# An antibody against a DUF982 protein

On a loop of our target, a DUF982 domain-containing protein from Aquibium, sits an aspartate that both chains of the starting antibody reach toward. We will follow substitutions around it and across the neighbouring surface. All the structures and binding changes come from computation, and none has been measured.

Here is the target: MAKEFEQAVVIDGPVGQVEVATARQAYDVLSDPAWPDRGPAHEEAVETALKVLDGHRSTVDAYDTFLRAAKEAGNLVE

And here is the starting Fv: VH: EVQLQQSGAELVRPGASVKLSCTASGFTFTSHQMHWVKQRPEQGLEWIGRIYPKDDITRYAPKFQDKATITADTSSNTAYLQLSSLTSEDTAVYYCTRLQRRGGFRFDYWGQGTTLTVSS VL: DIQMTQTTSSLSASLGDRVTISCRASQDVYKFLNWYQQKPDGTVKLLIYYASRLQSGVPSRFSGSGSGTDYSLTISNLEQEDIATYFCQQSRQSPYTFGGGTKLEIK

Structure prediction before any mutation:
């Protein structure tokens, strides 16, 4: 699908690991109040995910910004 | 059997620098962030900063940005805290601790603490 | 920065008592709230994380509760080894911050 990532990103959440494979899923976890340790990368990832869902940016951009947000927060499972 | 073994007590003069160490065992060193915490007598605990040994990315509390340098050596499973331009305000016990992120960010294992005394 | 407040700095209780230690955050920490015990010798241990989850190896007489900005640690059936200082800490947003501590003494 046009909004799916080529590979899923896995993050650690308070309930368990979450697999994020789409721009919609990225937006949902970034917007969850439980997203820890927010900064500029988080803000950019939220904006980019929204623009992908509106058809104005590519899923590659949502993937890249989401990865940076997860590294910023420290919840990325590598 | 996770263990964080910290270096011994230090007595140093003002203006000097010191490097404290924290050697980890019983877990994969590159899979967890290592954090440093300061405790002064009759004070609470203050978070200094962290390093993720996998990528050497650090983050500091603003008040320690120009005081502390955190590094890690993955070949020896050791994290370091370097403190510069020491003053009496740096006299404290310093703890290293491991961040566990699964199920909520928390410091699940702590070193025994290293006492630093800065005395003229 | 998120300020963590423990208004009770010291507390005296008897063996077998139930005590509750309060912690308030200056803003919502979304249950990213941990409790630590520091023994008189300086040893620090995690007791409770994510507001109410018991760390492995911690006796079940320790429990945590709360949400939003208001959290508490409860110690039931107080024992001699519970003589310690108890700290809350938020892990929601760096810089991570601690409460000022509550020193527990047994009468």
């Amino acid at each position: 699908m046009a909004k799916e990532f080529e590979q899923a990103v896995v993050i650690d959440g308070p309930v368990g690991q979450v697999e994020v494979a789409t721009a919609r899923q990225a937006y949902d976890v970034l917007s969850d109040p439980a997203w820890p340790d927010r900064g500029p990368a988080h803000e950019e990832a939220v904006e980019t995910a929204l623009k992908v869902l509106d058809g104005h940016r590519s899923t590659v951009d949502a993937y890249d910004t989401f990865l940076r947000a997860a590294k910023e927060a420290g919840n990325l499972v590598e | 059997e996770v263990q964080l073994q910290q270096s011994g007590a230090e007595l140093v003069r003002p203006g000097a620098s010191v490097k404290l160490s924290c050697t980890a065992s019983g877990f994969t060193f590159t899979s967890h962030q290592m954090h440093w915490v300061k405790q002064r007598p009759e004070q609470g605990l203050e978070w200094i900063g962290r390093i993720y040994p996998k990528d050497d990315i650090t983050r500091y509390a603003p008040k320690f940005q120009d005081k502390a340098t955190i590094t890690a050596d993955t070949s020896s499973n050791t994290a370091y805290l370097q403190l510069s331009s020491l003053t009496s305000e740096d006299t404290a016990v310093y703890y290293c601790t491991r961040l566990q992120r699964r199920g909520g960010f928390r410091f699940d294992y702590w070193g025994q603490g290293t006492t630093l005394t800065v005395s003229s | 920065d998120i300020q963590m407040t423990q208004t009770t700095s010291s507390l005296s209780a008897s063996l077998g008592d139930r005590v509750t230690i309060s912690c308030r955050a200056s803003q919502d920490v979304y249950k990213f709230l941990n409790w630590y015990q520091q023994k008189p010798d300086g040893t620090v241990k995690l007791l409770i994380y994510y507001a109410s989850r018991l760390q492995s190896g911690v006796p079940s007489r320790f429990s945590g509760s709360g949400s939003g900005t208001d959290y508490s640690l409860t110690i039931s059936n107080l024992e001699q080894e519970d003589i310690a200082t108890y700290f809350c800490q938020q892990s929601r947003q760096s810089p991570y911050t601690f409460g000022g501590g509550t020193k527990l003494e047994i009468k």

Numbering runs sequentially along each chain. Antibody residues carry a VH or VL label, and the rest belong to the target, including our aspartate, Asp37. Each candidate is compared with the incumbent, the best design so far.

## The loops around Ala34 and Asp12

We begin in CDR-L1 with VL phenylalanine 32 to lysine, and predicted binding is sharply reduced. The ring packs against Ala34, whereas the lysine version cannot be placed reliably on the target. A flexible, charged chain is probably ill suited to this small nonpolar contact.

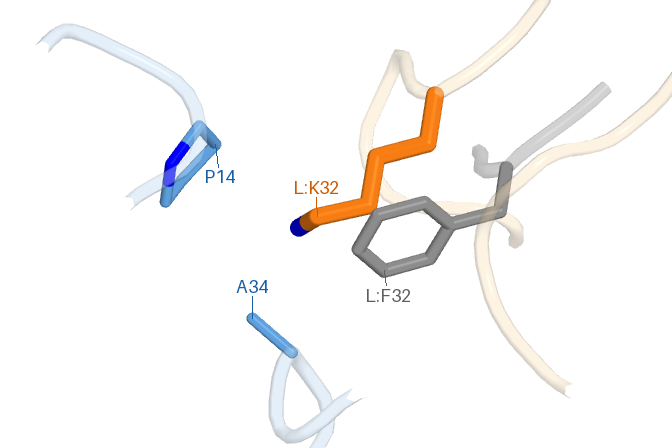
VL phenylalanine 32 to lysine near Pro14 and Ala34, with the old side chain gray, the new one orange and target residues blue. Throughout, dashed lines are the polar contacts of just the one model drawn; the text follows the consensus of the predictions, so the two can differ.

Next we pair VH arginine 101 to glutamine, in CDR-H3, with VL arginine 53 to methionine, in CDR-L2. The modelled interaction gets much weaker. VH Arg101 packs and forms a salt bridge with Asp12 and hydrogen-bonds to the Leu76 backbone, while VL Arg53 bonds to the Pro14 backbone. With both replaced, no dependable complex emerges, and we cannot apportion the blame.

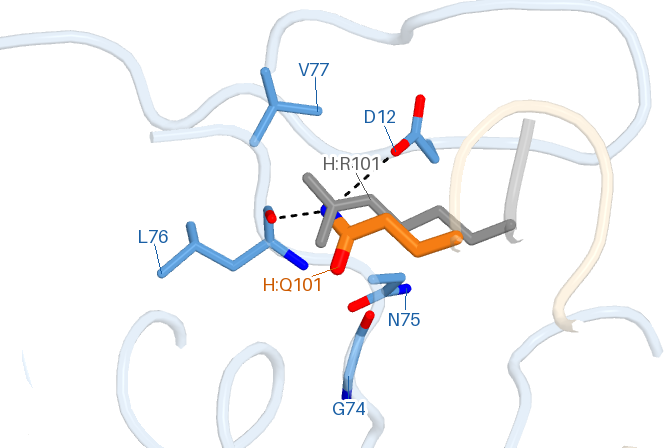
VH arginine 101 to glutamine, with Asp12 and the stretch from Gly74 to Val77.

## Gly74 and its surroundings

In CDR-H1, VH glutamine 33 to histidine gives a better predicted binder. Glutamine only grazes Gly74, but histidine packs against it. Glycine leaves its backbone exposed, which plausibly suits a compact, flat ring. This candidate becomes the incumbent.

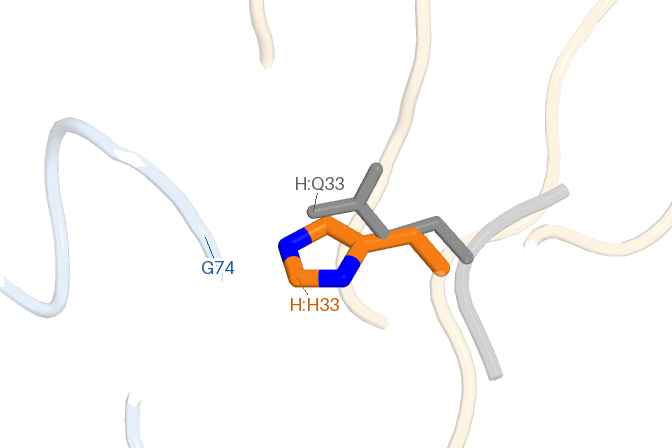
VH glutamine 33 to histidine, beside Gly74.

Now take VH arginine 59 to tyrosine, in CDR-H2, with VL tyrosine 30 to phenylalanine, in CDR-L1. The pair is predicted to bind worse. VH Arg59 makes a salt bridge with Asp37 and a hydrogen bond to the Glu72 backbone; tyrosine merely brushes Lys71 and Glu72. Either ring at VL 30 packs on Pro33, so the lost charge is the likelier cause.

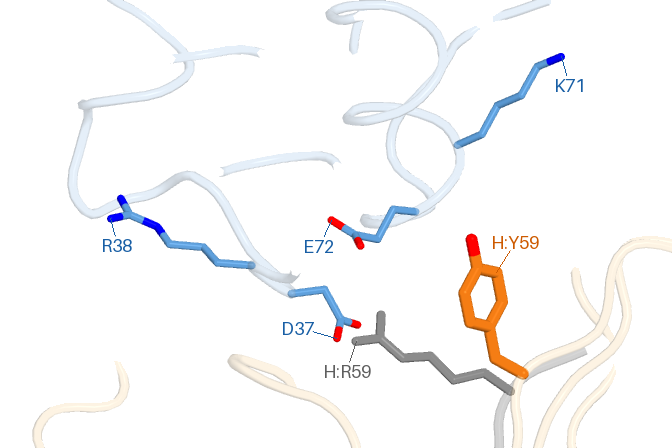
VH arginine 59 to tyrosine, with Asp37, Arg38, Lys71 and Glu72.

With VH arginine 101 to serine, predicted binding is essentially unchanged. The salt bridge, the Leu76 bond and packing on Asn75 disappear, but serine hydrogen-bonds to Asp12 and packs against it. Meanwhile VH Tyr52 gains a bond to Glu78, and VH Phe105 packs on Gly74, perhaps compensating. The incumbent stays, but this charge appears dispensable, so its loss alone hardly explains the earlier glutamine and methionine result.

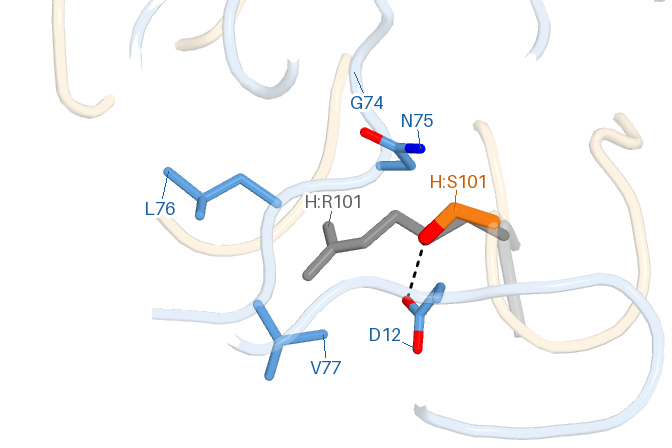
VH arginine 101 to serine, with Asp12, Asn75 and Leu76.

Changing VH histidine 33 to leucine weakens the modelled interaction. Leucine still packs on Gly74, and VH Phe105 joins it, while VH Arg101 loses its packing on Asn75. These contacts do not clearly explain the decline, though histidine's flatness or polarity may matter.

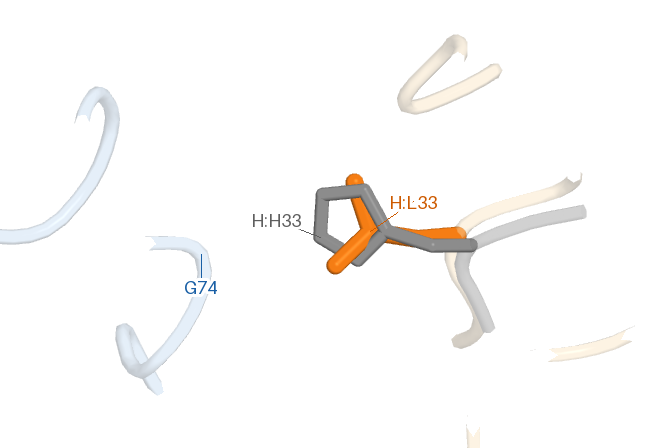
VH histidine 33 to leucine, beside Gly74.

## Asp37 from the VH side

VH arginine 59 to asparagine makes a poorer predicted binder. The short, neutral amide loses the links to Asp37 and Glu72 and finds no lasting partner. VH Phe105 again picks up Gly74, but reach and positive charge seem to count for more.

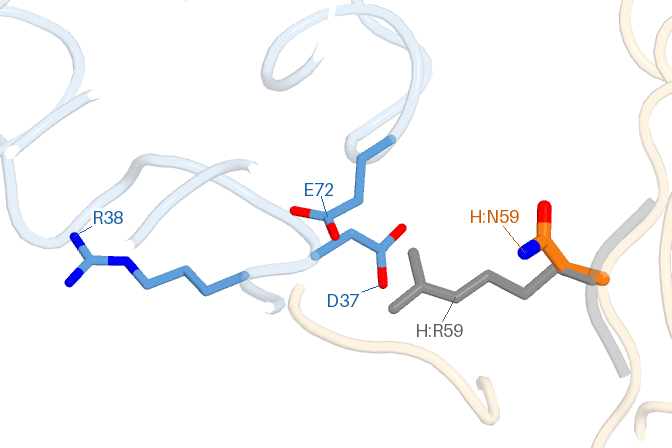
VH arginine 59 to asparagine, with Asp37, Arg38 and Glu72.

We then combine VH arginine 59 to lysine with VH arginine 102 to alanine, in CDR-H3, and predicted binding improves. Lysine keeps the Asp37 salt bridge without the Glu72 bond. Alanine scarcely reaches Asp12, where arginine packed, and VH Phe105 gains Gly74, as it also does in less successful candidates. The contacts leave the gain unexplained, and neither substitution can claim it alone. Both enter the incumbent.

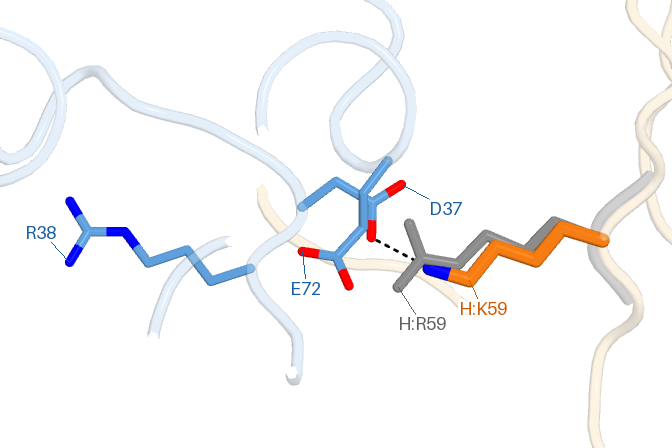
VH arginine 59 to lysine, with Asp37, Arg38 and Glu72.

## The CDR-L3 and CDR-H3 contacts and their neighbours

Our next candidate carries VH aspartate 55 to serine, in CDR-H2, and VL glutamine 93 to tyrosine, in CDR-L3. It is predicted to bind far worse. VH Asp55 has no persistent contact, whereas VL Gln93 packs on Asp37 and hydrogen-bonds to it and to the Arg38 backbone. The new complex is too uncertain to interpret, but swapping that amide for a bulky ring is the natural suspect.

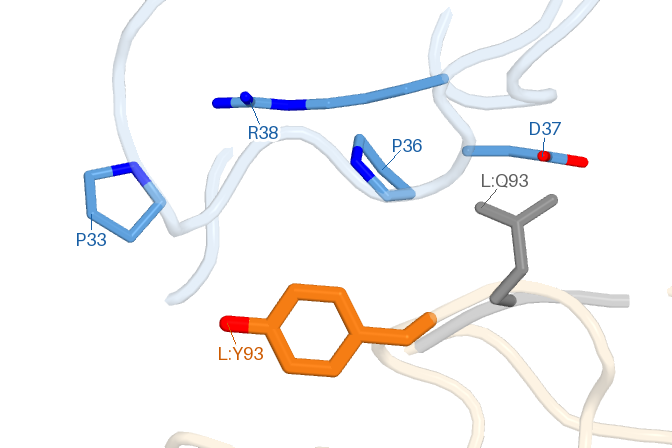
VL glutamine 93 to tyrosine, with Pro33, Pro36, Asp37 and Arg38.

For VH glycine 103 to tyrosine, in CDR-H3, the modelled interaction is much weaker. Glycine lightly touches Gly13 and Pro14; tyrosine makes a backbone hydrogen bond with Gly13 and packs along Pro14, Val15 and Gly16. The added contact does not account for the result. Perhaps the antibody loop needs a conformation that glycine adopts more easily.

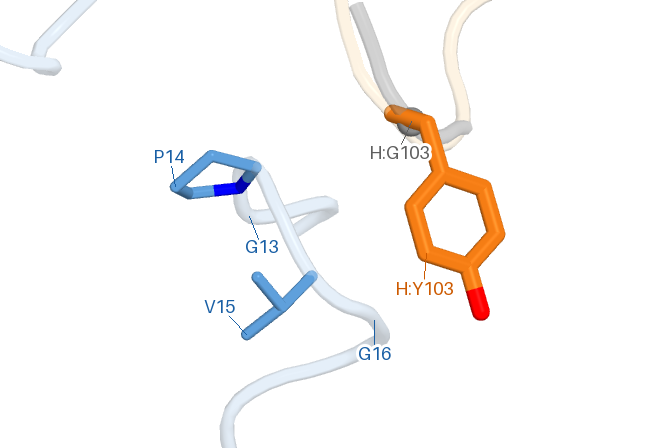
VH glycine 103 to tyrosine, beside Gly13 through Gly16.

Together, VH histidine 33 to phenylalanine and VL phenylalanine 32 to threonine greatly reduce predicted binding. The original rings rest on Gly74 and Ala34 respectively, and their replacements yield no trustworthy arrangement. Threonine may be too small or phenylalanine too bulky; this candidate cannot tell us which.

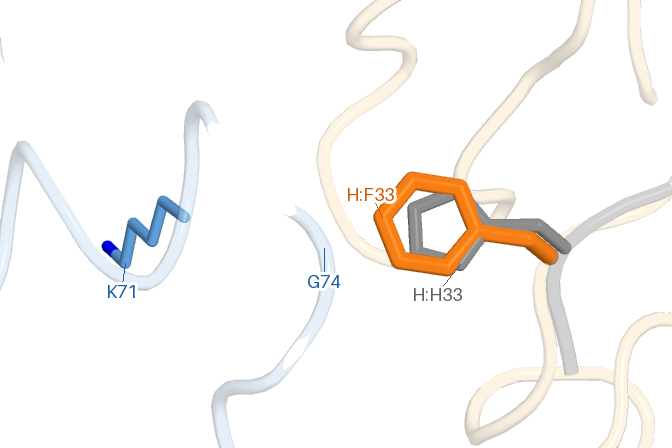
VH histidine 33 to phenylalanine, with Lys71 and Gly74.

Back in CDR-L3, VL arginine 92 to leucine produces a far poorer predicted binder. Arginine lies near the like-charged Arg38, but it hydrogen-bonds to the backbone of Pro33 and Trp35. Leucine packs on Ala34 and keeps the main-chain bond to Asp37, yet its side chain cannot donate hydrogen bonds. Those bonds apparently outweigh any repulsion.

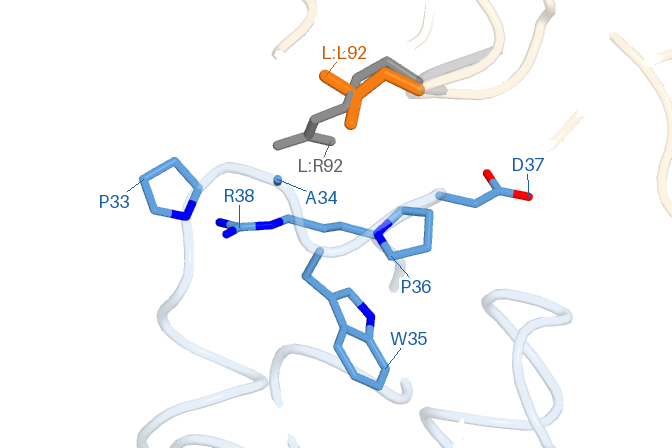
VL arginine 92 to leucine, along Pro33 through Arg38.

In the same loop, VL tyrosine 96 to leucine lowers predicted binding. Tyrosine hydrogen-bonds to Asp37, while leucine makes no sustained contact. The carboxylate probably benefits from a hydroxyl held within reach.

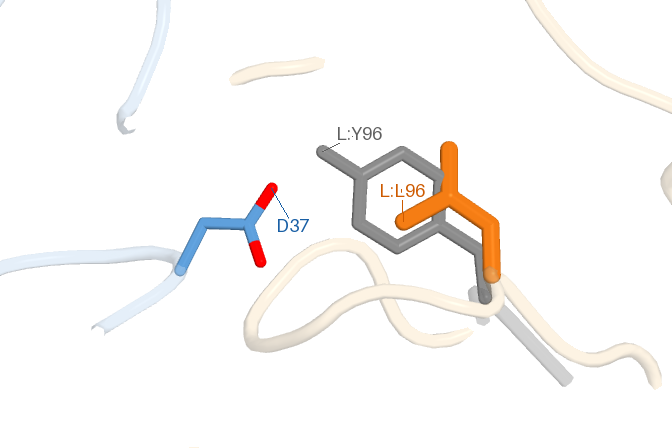
VL tyrosine 96 to leucine, beside Asp37.

Now VH lysine 59 to arginine accompanies VL arginine 92 to leucine, and the candidate is predicted to bind worse. VL Leu92 again trades the Pro33 and Trp35 bonds for packing on Ala34. VH Arg59 retains the salt bridge and adds bonds to the backbone of Asp37, Arg38 and Glu72. The drop is smaller than with leucine alone, suggesting partial compensation and cautioning us against calling lysine inherently better at VH 59.

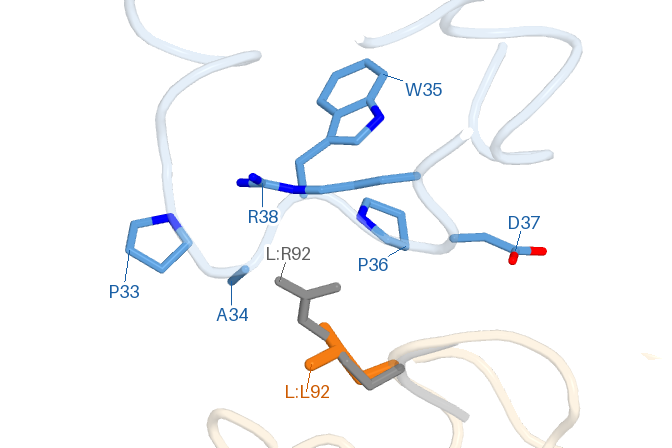
VL arginine 92 to leucine, with the loop from Pro33 to Arg38.

## The edge at Pro14, Pro33 and Ala34

Pairing VH glycine 104 to isoleucine, in CDR-H3, with VL tyrosine 30 to tryptophan leaves the modelled interaction far weaker. The glycine just reaches Pro14, and the tyrosine packs on Pro33. With both enlarged, the antibody has no reliable placement. Crowding at either site could be responsible.

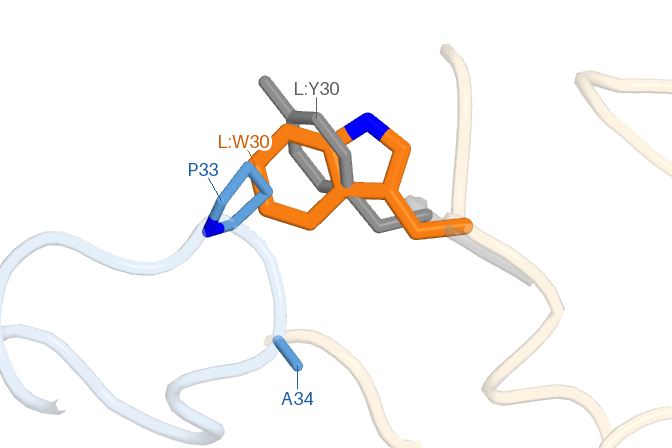
VL tyrosine 30 to tryptophan, with Pro33 and Ala34.

With VL phenylalanine 32 to tyrosine, predicted binding is improved. The ring keeps its packing on Ala34 and extends it to Pro36, and a hydrogen bond forms to the Ala34 backbone. The hydroxyl seems to add a polar anchor without sacrificing the aromatic surface. This becomes the incumbent.

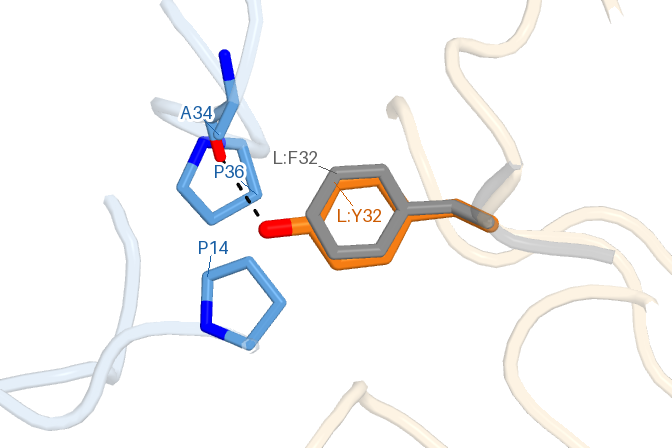
VL phenylalanine 32 to tyrosine, with Pro14, Ala34 and Pro36.

## What the target asks for

That incumbent is our best design overall, carrying VH His33, VH Lys59, VH Ala102 and VL Tyr32. It is predicted to bind far better than the start, and its interface is modelled with confidence.

Its sequence is: VH: EVQLQQSGAELVRPGASVKLSCTASGFTFTSHHMHWVKQRPEQGLEWIGRIYPKDDITKYAPKFQDKATITADTSSNTAYLQLSSLTSEDTAVYYCTRLQRAGGFRFDYWGQGTTLTVSS VL: DIQMTQTTSSLSASLGDRVTISCRASQDVYKYLNWYQQKPDGTVKLLIYYASRLQSGVPSRFSGSGSGTDYSLTISNLEQEDIATYFCQQSRQSPYTFGGGTKLEIK

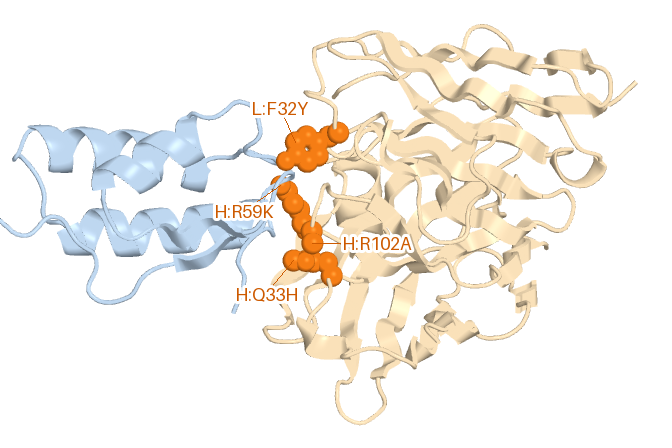
The final complex, with the target pale blue, the antibody pale orange and side chains that differ from the start as orange spheres.

The predictions favor surrounding Asp37 with positive charges and hydrogen-bond donors. VH Arg50 and VH Lys59 form salt bridges to it, while VL Gln93, VL Ser94 and VL Tyr96 supply hydrogen bonds. VH 59 seems to need a long, basic side chain. The neighbouring target backbone also wants donors, especially VL Arg92 and VL Tyr32.

Rings cover the nonpolar patches: VL Tyr32 on Ala34 and Pro36, VL Tyr30 on Pro33, VL Tyr50 on Pro14, and VH His33 and VH Phe105 around Gly74. At Asp12, serine serves about as well as arginine at VH 101, and VH 102 can be small.

The predictions argue against leucine at VH 33, VL 92 or VL 96, neutral residues at VH 59, lysine at VL 32 and tyrosine at VH 103. Bulk at VH 104, VL 30 or VL 93 is also suspect, though tested only in pairs. Overall, they favor keeping the polar network on the Asp37 loop intact and making modest refinements around it.